# Tuning a nanobody against a Chitinophaga HMA domain-containing protein

The target is an HMA domain-containing protein from Chitinophaga.

Target sequence: MLGIFRTNITTVQDRNNVINAISAQFAINACSVDLEDCDKVLRIDSPQSLTEQTIIDFVSLMGFNCAILD

Starting nanobody, numbered sequentially along the chain: QLQLVESGGGLVQPGGSLRLSCEASGFTLDLNPVGWYRQAPGKQRELVAFITGSDGTSYADSVKGRFTISRDNAKNTVYLQMNSLRPEDTAIYYCATLVARGGVIVSADVYWGKGTPVTVSS

The predicted pose of the binder on its target:
Amino acid sequence: MLGIFRTNITTVQDRNNVINAISAQFAINACSVDLEDCDKVLRIDSPQSLTEQTIIDFVSLMGFNCAILD
Amino acid sequence: QLQLVESGGGLVQPGGSLRLSCEASGFTLDLNPVGWYRQAPGKQRELVAFITGSDGTSYADSVKGRFTISRDNAKNTVYLQMNSLRPEDTAIYYCATLVARGGVIVSADVYWGKGTPVTVSS
Repeated sequence: MLGIFRTNITTVQDRNNVINAISAQFAINACSVDLEDCDKVLRIDSPQSLTEQTIIDFVSLMGFNCAILD
Repeated sequence: QLQLVESGGGLVQPGGSLRLSCEASGFTLDLNPVGWYRQAPGKQRELVAFITGSDGTSYADSVKGRFTISRDNAKNTVYLQMNSLRPEDTAIYYCATLVARGGVIVSADVYWGKGTPVTVSS
């Protein structure tokens, strides 16, 4: 699965917490948050066929907005 | 059938302690992430503490050093130990989890508890 999401993750600490939590919960090839981007884009490459809603729900439970980037 | 139940809320004086419990029925919390959240009157619900399926933890800045999230898989329960309570900690406290399901395509269900009220007052 390749997923690209708009978020409101703004700090290095929050980015690190989200990346670590996603990597602990799911099988992940690569995961990043671009703090310099205006959309705070979360990018996920997973060998699992994760639904985008699964990632949205997980990030939302961590207290952040998350939506599919058009 | 499938539910989370919070308990352990109540009235406590400033500086006091409470331990909240989040117990699952009909599914296991083991390997699943759990968050504790709170909502004060007139405010949005906010994350307080989060524990991953591999027991990594994170906390809101307002509670760091005072609150501790932990997991007891034998009791299918996640706890929030709240120490040094302040009036601003007054809220309804909720727990939530995400349960991943499926074989080829992995999806998830989110479960929320109904909440346990906490009041910190002289």

Every structure and every effect on binding described here comes from computation, and none from experiment.

## 1. Positions 58 and 100

Problem: The starting nanobody, our first reference, gets threonine in place of Ser58 in CDR2 and leucine in place of Ala100 in CDR3. Ser58 grazes target Asn17 and Met62, while Ala100 has no steady partner. What do larger side chains do here?

Solution: Computed binding goes up, and this design becomes the reference. Thr58 rests against target Asn17, and Leu100 reaches target Gln25 and Phe26. Leucine plausibly covers surface that alanine cannot reach, though either change could be responsible.

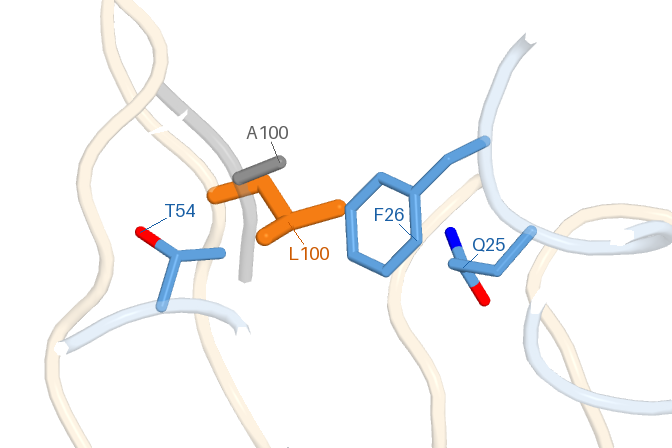
Leucine (orange) in place of Ala100 (gray), with target Gln25, Phe26 and Thr54 in blue. Throughout, dashed lines are the polar contacts of just the one model drawn; only those that persist from model to model count as bonds in the text.

## 2. Positions 97, 98 and 105

Problem: In CDR3, Thr97 brushes target Leu61, Leu98 lies against target Asp57 and Phe58, and Ile105 skims target Ser49 and Thr51. What happens with leucine in place of Thr97, isoleucine in place of Leu98 and leucine in place of Ile105?

Solution: The set is predicted to be very damaging and is dropped. Leu97 has no stable contact, Ile98 trades target Asp57 for Leu61, and Leu105 meets target Ser49, Leu50 and Thr51. Binder Phe50 loses target Leu61, but contacts also form elsewhere, so the size of the loss is hard to explain.

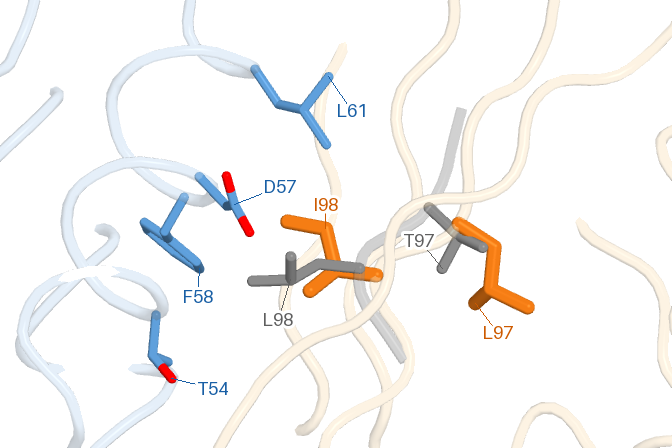
Isoleucine in place of Leu98 and leucine in place of Thr97, with target Thr54, Asp57, Phe58 and Leu61.

## 3. Positions 50 and 98

Problem: Binder Phe50 sits against target Phe58, Leu61 and Met62, and binder Leu98 against target Asp57 and Phe58. How does the design fare with leucine in place of Phe50 and phenylalanine in place of Leu98?

Solution: Computed binding goes down sharply, so the reference stays. Leu50 only grazes target Ala21 and Phe58. Phe98 makes broad contact, including target Phe26, but binder Leu100 loses target Gln25 and Phe26. The relocated ring may displace its neighbors while leaving a hydrophobic patch poorly covered.

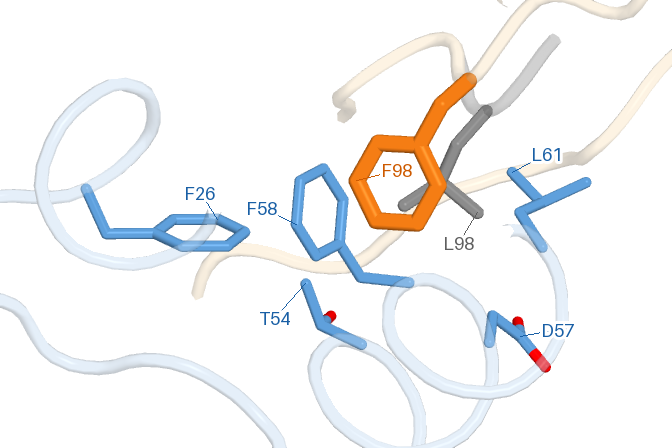
Phenylalanine in place of Leu98, with target Phe26, Thr54, Asp57, Phe58 and Leu61.

## 4. Positions 106, 108 and 109

Problem: Binder Val106 touches target Leu50, and its backbone hydrogen-bonds to target Ser49, Thr51 and Thr54. Binder Ala108 contacts that same Thr54, while Asp109 has no steady partner. What about leucine in place of Val106, proline in place of Ala108 and glutamate in place of Asp109?

Solution: The changes are predicted to be tolerated, but are not kept. Leu106 loses the hydrogen bonds and Glu109 stays free, while Pro108 settles against target Gln53, Thr54 and Asp57. New packing may offset the lost bonds.

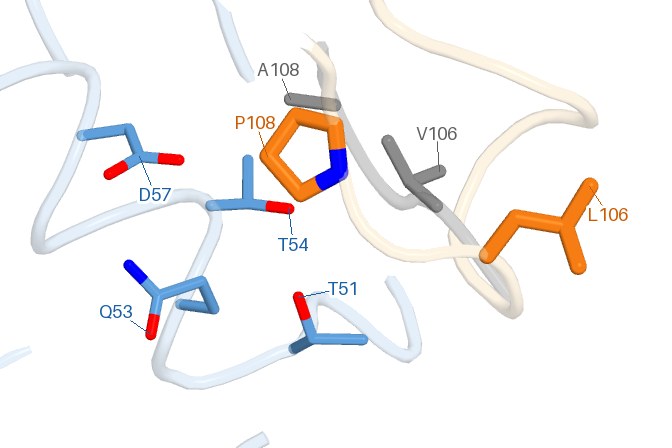
Leucine in place of Val106 and proline in place of Ala108, with the old binder overlaid on the new pose beside target Thr51, Gln53, Thr54 and Asp57.

## 5. Positions 31, 106 and 107

Problem: This design has glycine in place of Leu31, isoleucine in place of Val106 and threonine in place of Ser107. In CDR1, Leu31's backbone bonds to target Gln25. Val106 pairs with the target backbone at Ser49 and Thr51, and Ser107 brushes target Thr51 and Thr54. How does the prediction respond?

Solution: The design is more likely to bind, by the model, and becomes the reference. Ile106 keeps valine's contacts and adds target Gln48, while Gly31 and Thr107 behave like their predecessors. Isoleucine may preserve valine's strand-friendly branching while reaching farther, but its contribution is not isolated.

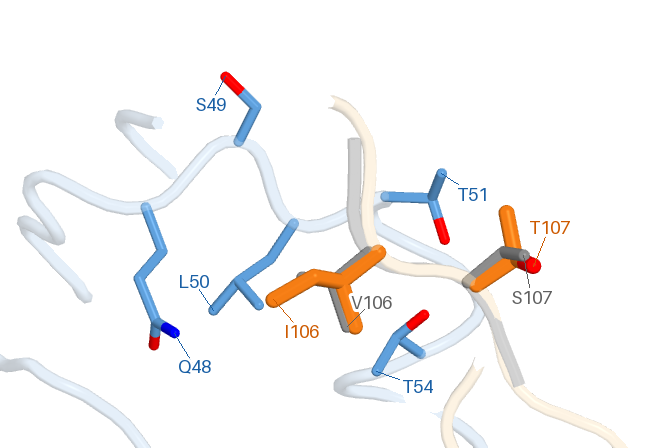
Isoleucine in place of Val106 and threonine in place of Ser107, with target Gln48 through Thr51 and Thr54.

## 6. Position 58

Problem: Binder Thr58 leans on target Asn17. What is the effect of valine in place of Thr58, which exchanges a hydroxyl for a methyl?

Solution: Computed binding is about level, and threonine stays. Valine touches the same asparagine, suggesting that the hydroxyl is dispensable.

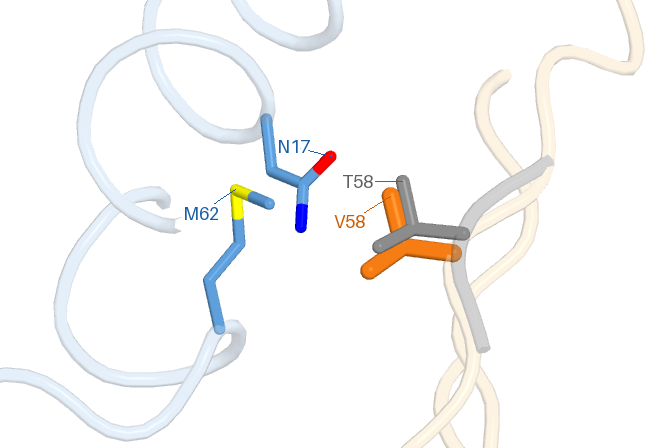
Valine in place of Thr58, with target Asn17 and Met62.

## 7. Position 100

Problem: Binder Leu100 lies against target Gln25 and Phe26. How does tyrosine in place of Leu100 compare?

Solution: It is predicted to impair binding severely, so leucine remains. Tyr100 keeps both partners and adds target Thr54, which binder Ala108 loses. The rigid ring and its hydroxyl may fit this space poorly, despite reaching more of the target.

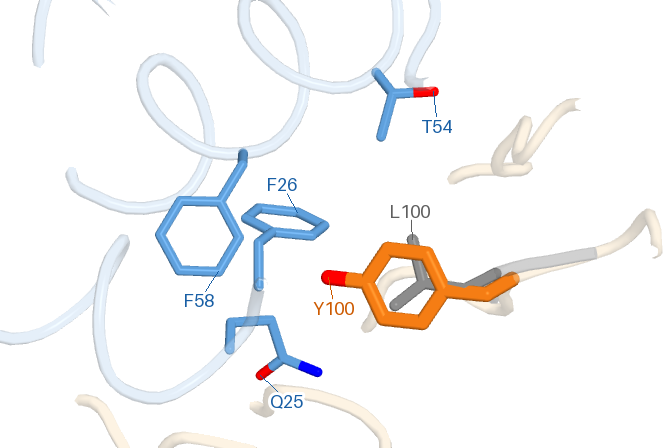
Tyrosine in place of Leu100, with target Gln25, Phe26, Thr54 and Phe58.

## 8. Positions 31, 104 and 106

Problem: Binder Gly31 bonds to target Gln25, Val104 skims target Ser49, and Ile106 runs along the target loop from Gln48 to Thr51. What follows from leucine in place of Gly31 and proline in place of both Val104 and Ile106?

Solution: The design is about as likely to bind, by the model, and is set aside. Leu31 keeps the backbone bond, and Pro104 has no lasting contact. Pro106, lacking an amide hydrogen, loses the hydrogen bonds and touches only target Ser49. The contacts do not explain why this costs so little.

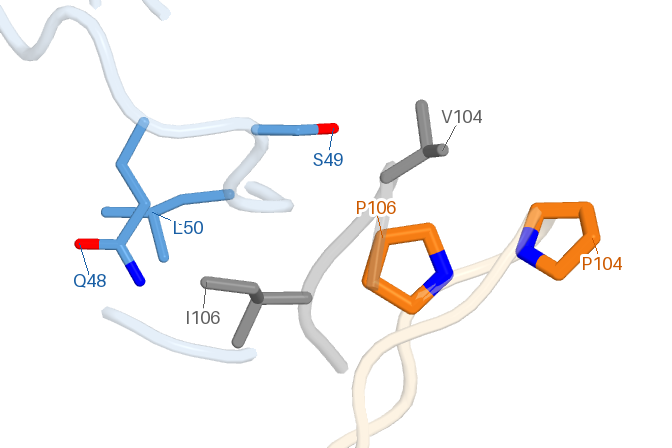
Prolines in place of Ile106 and Val104, with target Gln48, Ser49 and Leu50.

## 9. Position 53

Problem: The backbone of Gly53, in CDR2, hydrogen-bonds to target Gln25. What does serine in place of Gly53 do?

Solution: Computed binding hardly moves, and glycine is retained. Ser53 bonds instead to the backbone of target Ala24, while binder Pro33, Phe50 and Thr52 each give up some packing. Gains and losses may roughly cancel.

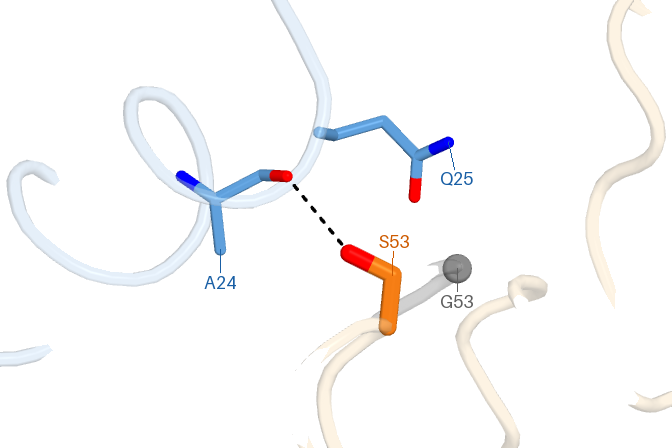
Serine in place of Gly53, with target Ala24 and Gln25.

## 10. Position 56

Problem: Gly56, also in CDR2, makes no consistent contact with the target. What happens with valine in place of Gly56?

Solution: This change is predicted to be advantageous and joins the reference. Val56 meets target Ala24, probably burying its methyl group in a small hydrophobic contact. With nothing else changed, valine earns the credit.

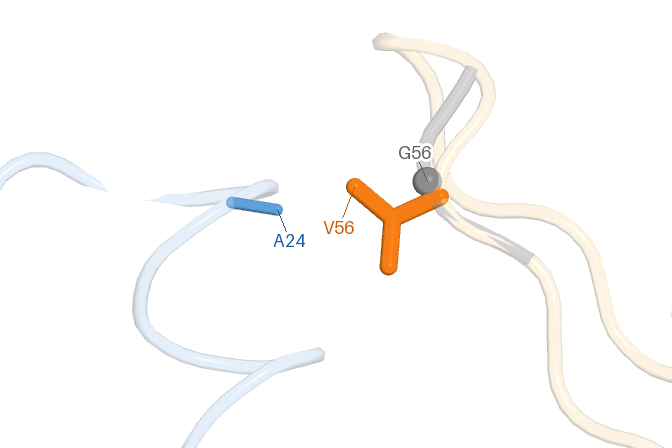
Valine in place of Gly56, with target Ala24.

## 11. Positions 58, 100 and 107

Problem: Binder Thr58 touches target Asn17, Leu100 covers target Gln25 and Phe26, and Thr107 grazes target Thr51 and Thr54. What comes of glutamine in place of both Thr58 and Thr107, plus serine in place of Leu100?

Solution: Computed binding goes down steeply, and the reference stands. Gln58 adds a hydrogen bond to the backbone of target Asn17 and Gln107 rests on target Thr51, but Ser100 has no steady partner. Losing leucine's nonpolar contact is a plausible cause, although the glutamines may contribute.

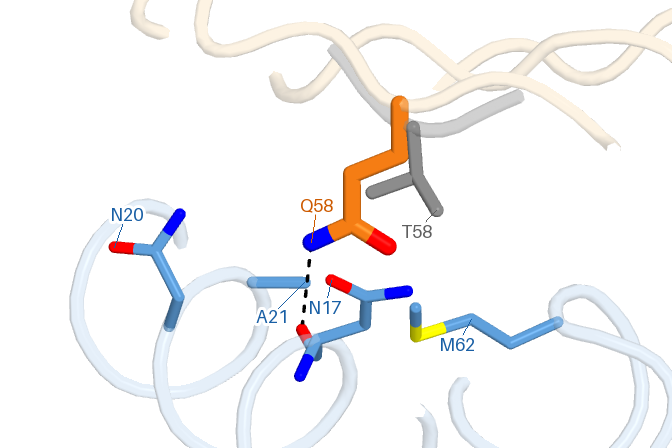
Glutamine in place of Thr58, with target Asn17, Asn20, Ala21 and Met62.

## 12. Position 104

Problem: Binder Val104 only brushes target Ser49. What does proline in place of Val104 do alone?

Solution: It is predicted to be tolerated, though it is not carried forward. Pro104 makes the same glancing contact, so this side chain probably contributes little.

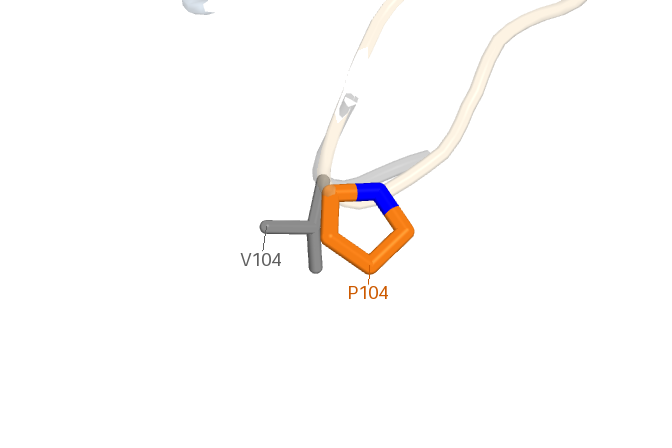
Proline in place of Val104, with no target residue near enough to be drawn.

## 13. Positions 54, 58 and 105

Problem: Binder Ser54 bonds to the backbone of target Ala24, Thr58 meets target Asn17, and Ile105 skims target Ser49 and Thr51. What about alanine in place of Ser54 and valine in place of both Thr58 and Ile105?

Solution: Computed binding is essentially unchanged, and the reference holds. Ala54 replaces the hydrogen bond with simple packing against target Ala24, and both valines keep the earlier contacts. These sites seem to accept small nonpolar groups.

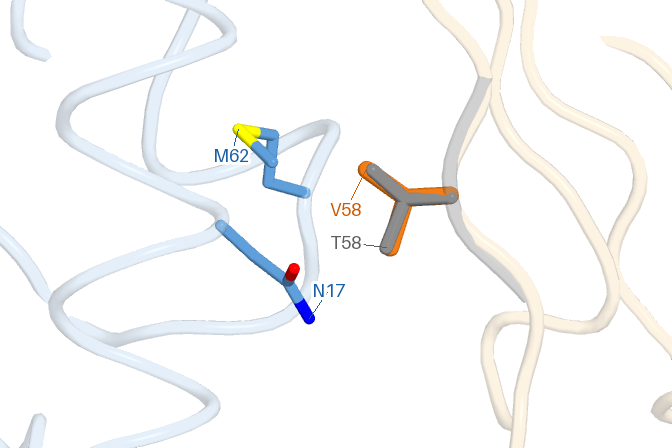
Valine in place of Thr58, beside target Asn17 and Met62.

## 14. Positions 53, 56 and 96

Problem: Binder Gly53 bonds to target Gln25, Val56 touches target Ala24, and Ala96 grazes target Leu61. What results from threonine in place of Gly53 and leucine in place of both Val56 and Ala96?

Solution: By the model, this design is far less likely to bind, and it is discarded. Yet contacts grow: Thr53 keeps its bond and presses on target Gln25, Leu56 spans target Asn20, Ala21 and Ala24, and Leu96 meets target Leu61. These do not explain the loss, though the added bulk could strain the loops.

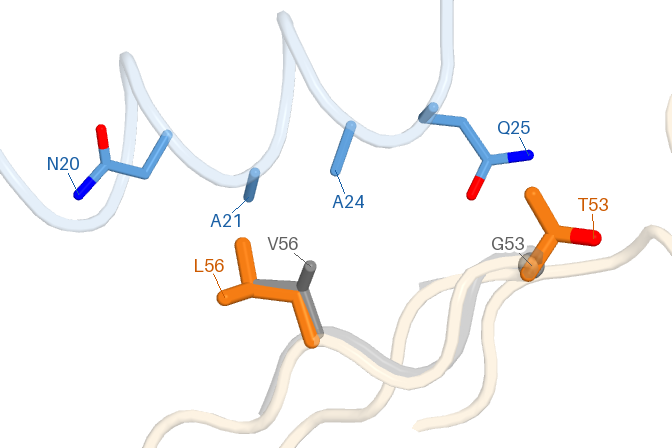
Leucine in place of Val56 and threonine in place of Gly53, with target Asn20, Ala21, Ala24 and Gln25.

## 15. Position 107

Problem: Binder Thr107 lightly contacts target Thr51 and Thr54. What is the effect of alanine in place of Thr107?

Solution: Computed binding stays about the same, and the reference keeps threonine. Alanine brushes the same residues, which hints that threonine did not drive the gain in design 5.

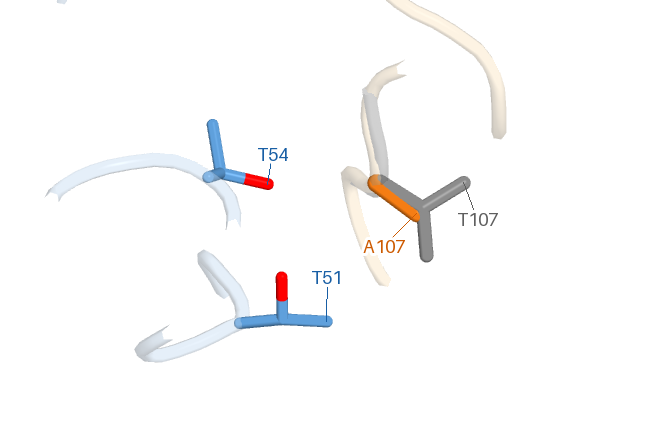
Alanine in place of Thr107, with target Thr51 and Thr54.

## 16. Positions 33 and 104

Problem: Pro33, in CDR1, nestles against target Gln25 and Phe58, while Val104 skims target Ser49. How do lysine in place of Pro33 and threonine in place of Val104 fare?

Solution: The pair is predicted to impair binding greatly and is not adopted. Lys33 keeps target Phe58 but loses Gln25, and binder Gly31, Phe50 and Thr52 also lose contacts. Thr104 behaves like valine, so the likelier cause is a long, charged chain replacing a compact ring beside hydrophobic surface.

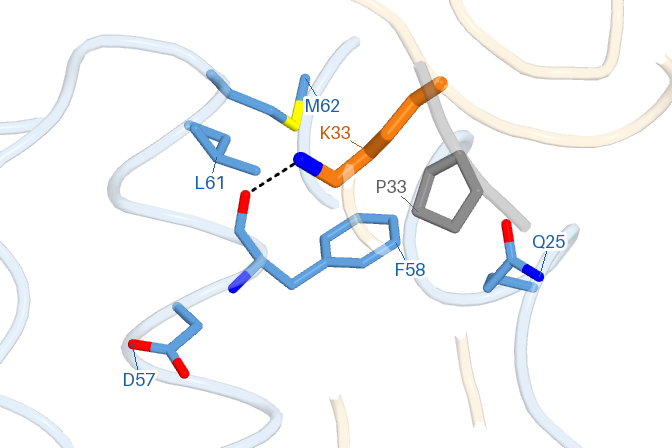
Lysine in place of Pro33, with target Gln25, Asp57, Phe58, Leu61 and Met62.

## 17. Position 50

Problem: Phe50, in CDR2, contacts target Phe58, Leu61 and Met62. What does proline in place of Phe50 do?

Solution: Computed binding goes down a long way, so phenylalanine stays. Pro50 reaches only target Met62, and binder Asp61 loses its hydrogen bond to target Gln13. Like leucine in design 3, proline seems too small to cover the patch, and it may also distort the strand.

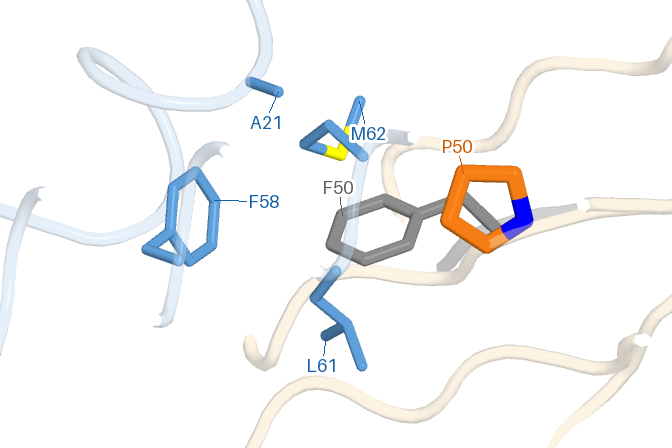
Proline in place of Phe50, with target Ala21, Phe58, Leu61 and Met62.

## 18. Positions 33 and 52

Problem: Binder Pro33 touches target Gln25 and Phe58, and binder Thr52 touches target Ala21 and Ala24. What happens with aspartate in place of Pro33 and tyrosine in place of Thr52?

Solution: The combination is predicted to be damaging, leaving the reference intact. Asp33 makes only faint contacts, Tyr52 lies against target Asn17, Ala21 and Met62, and binder Gly53 and Ser54 lose their hydrogen bonds. Charge near the hydrophobic patch, a bulky ring shifting CDR2, or both could be responsible.

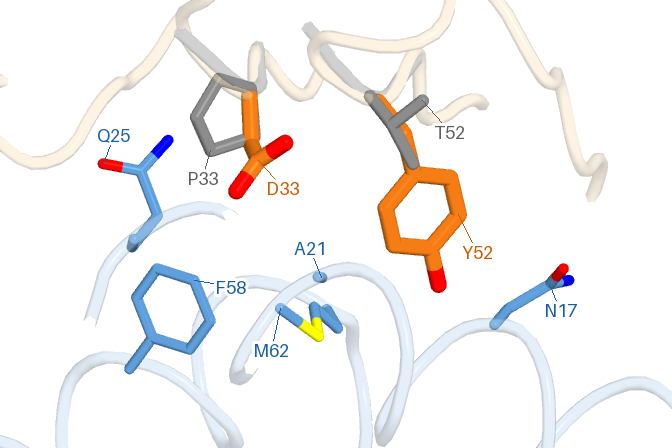
Tyrosine in place of Thr52 and aspartate in place of Pro33, with the old binder overlaid on the new pose beside target Asn17, Ala21, Gln25, Phe58 and Met62.

## What the predictions favor

The best design overall is design 10: QLQLVESGGGLVQPGGSLRLSCEASGFTLDGNPVGWYRQAPGKQRELVAFITGSDVTTYADSVKGRFTISRDNAKNTVYLQMNSLRPEDTAIYYCATLVLRGGVIITADVYWGKGTPVTVSS

It differs from the start at Gly31, Val56, Thr58, Leu100, Ile106 and Thr107. Together these changes are predicted to improve binding greatly, and the interface is modelled with confidence.

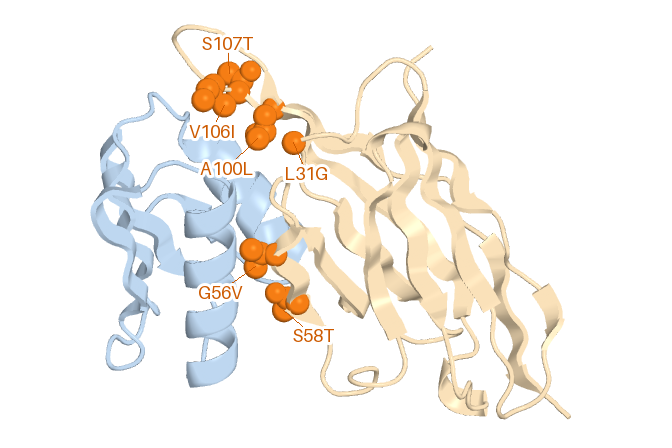
The final complex, with the target pale blue, the binder pale orange and the changed side chains as orange spheres.

The predictions favor a binder that covers the target's helical patch of Phe58, Leu61 and Met62 with aromatic and aliphatic side chains. Binder Phe50 appears central, supported by Pro33, Leu98 and the framework residues Tyr37 and Leu47. Around this core, they favor a medium-sized nonpolar residue, leucine, at binder position 100 against target Gln25 and Phe26, and valine at 56 against target Ala24.

Binder Ile106 pairs with the target backbone at Ser49 and Thr51, although designs lacking that pairing hold level when other changes accompany the loss. Binder positions 54, 58, 104, 105 and 107 appear to accept small or similarly sized substitutes.

The predictions argue against shrinking binder Phe50 or putting tyrosine at 100. Less certainly, because the changes come in groups, they also disfavor charge at 33, serine at 100, reshaping Leu98, and added bulk across 52, 53, 56 and 96. In these models, the target rewards a close fit more reliably than extra contact.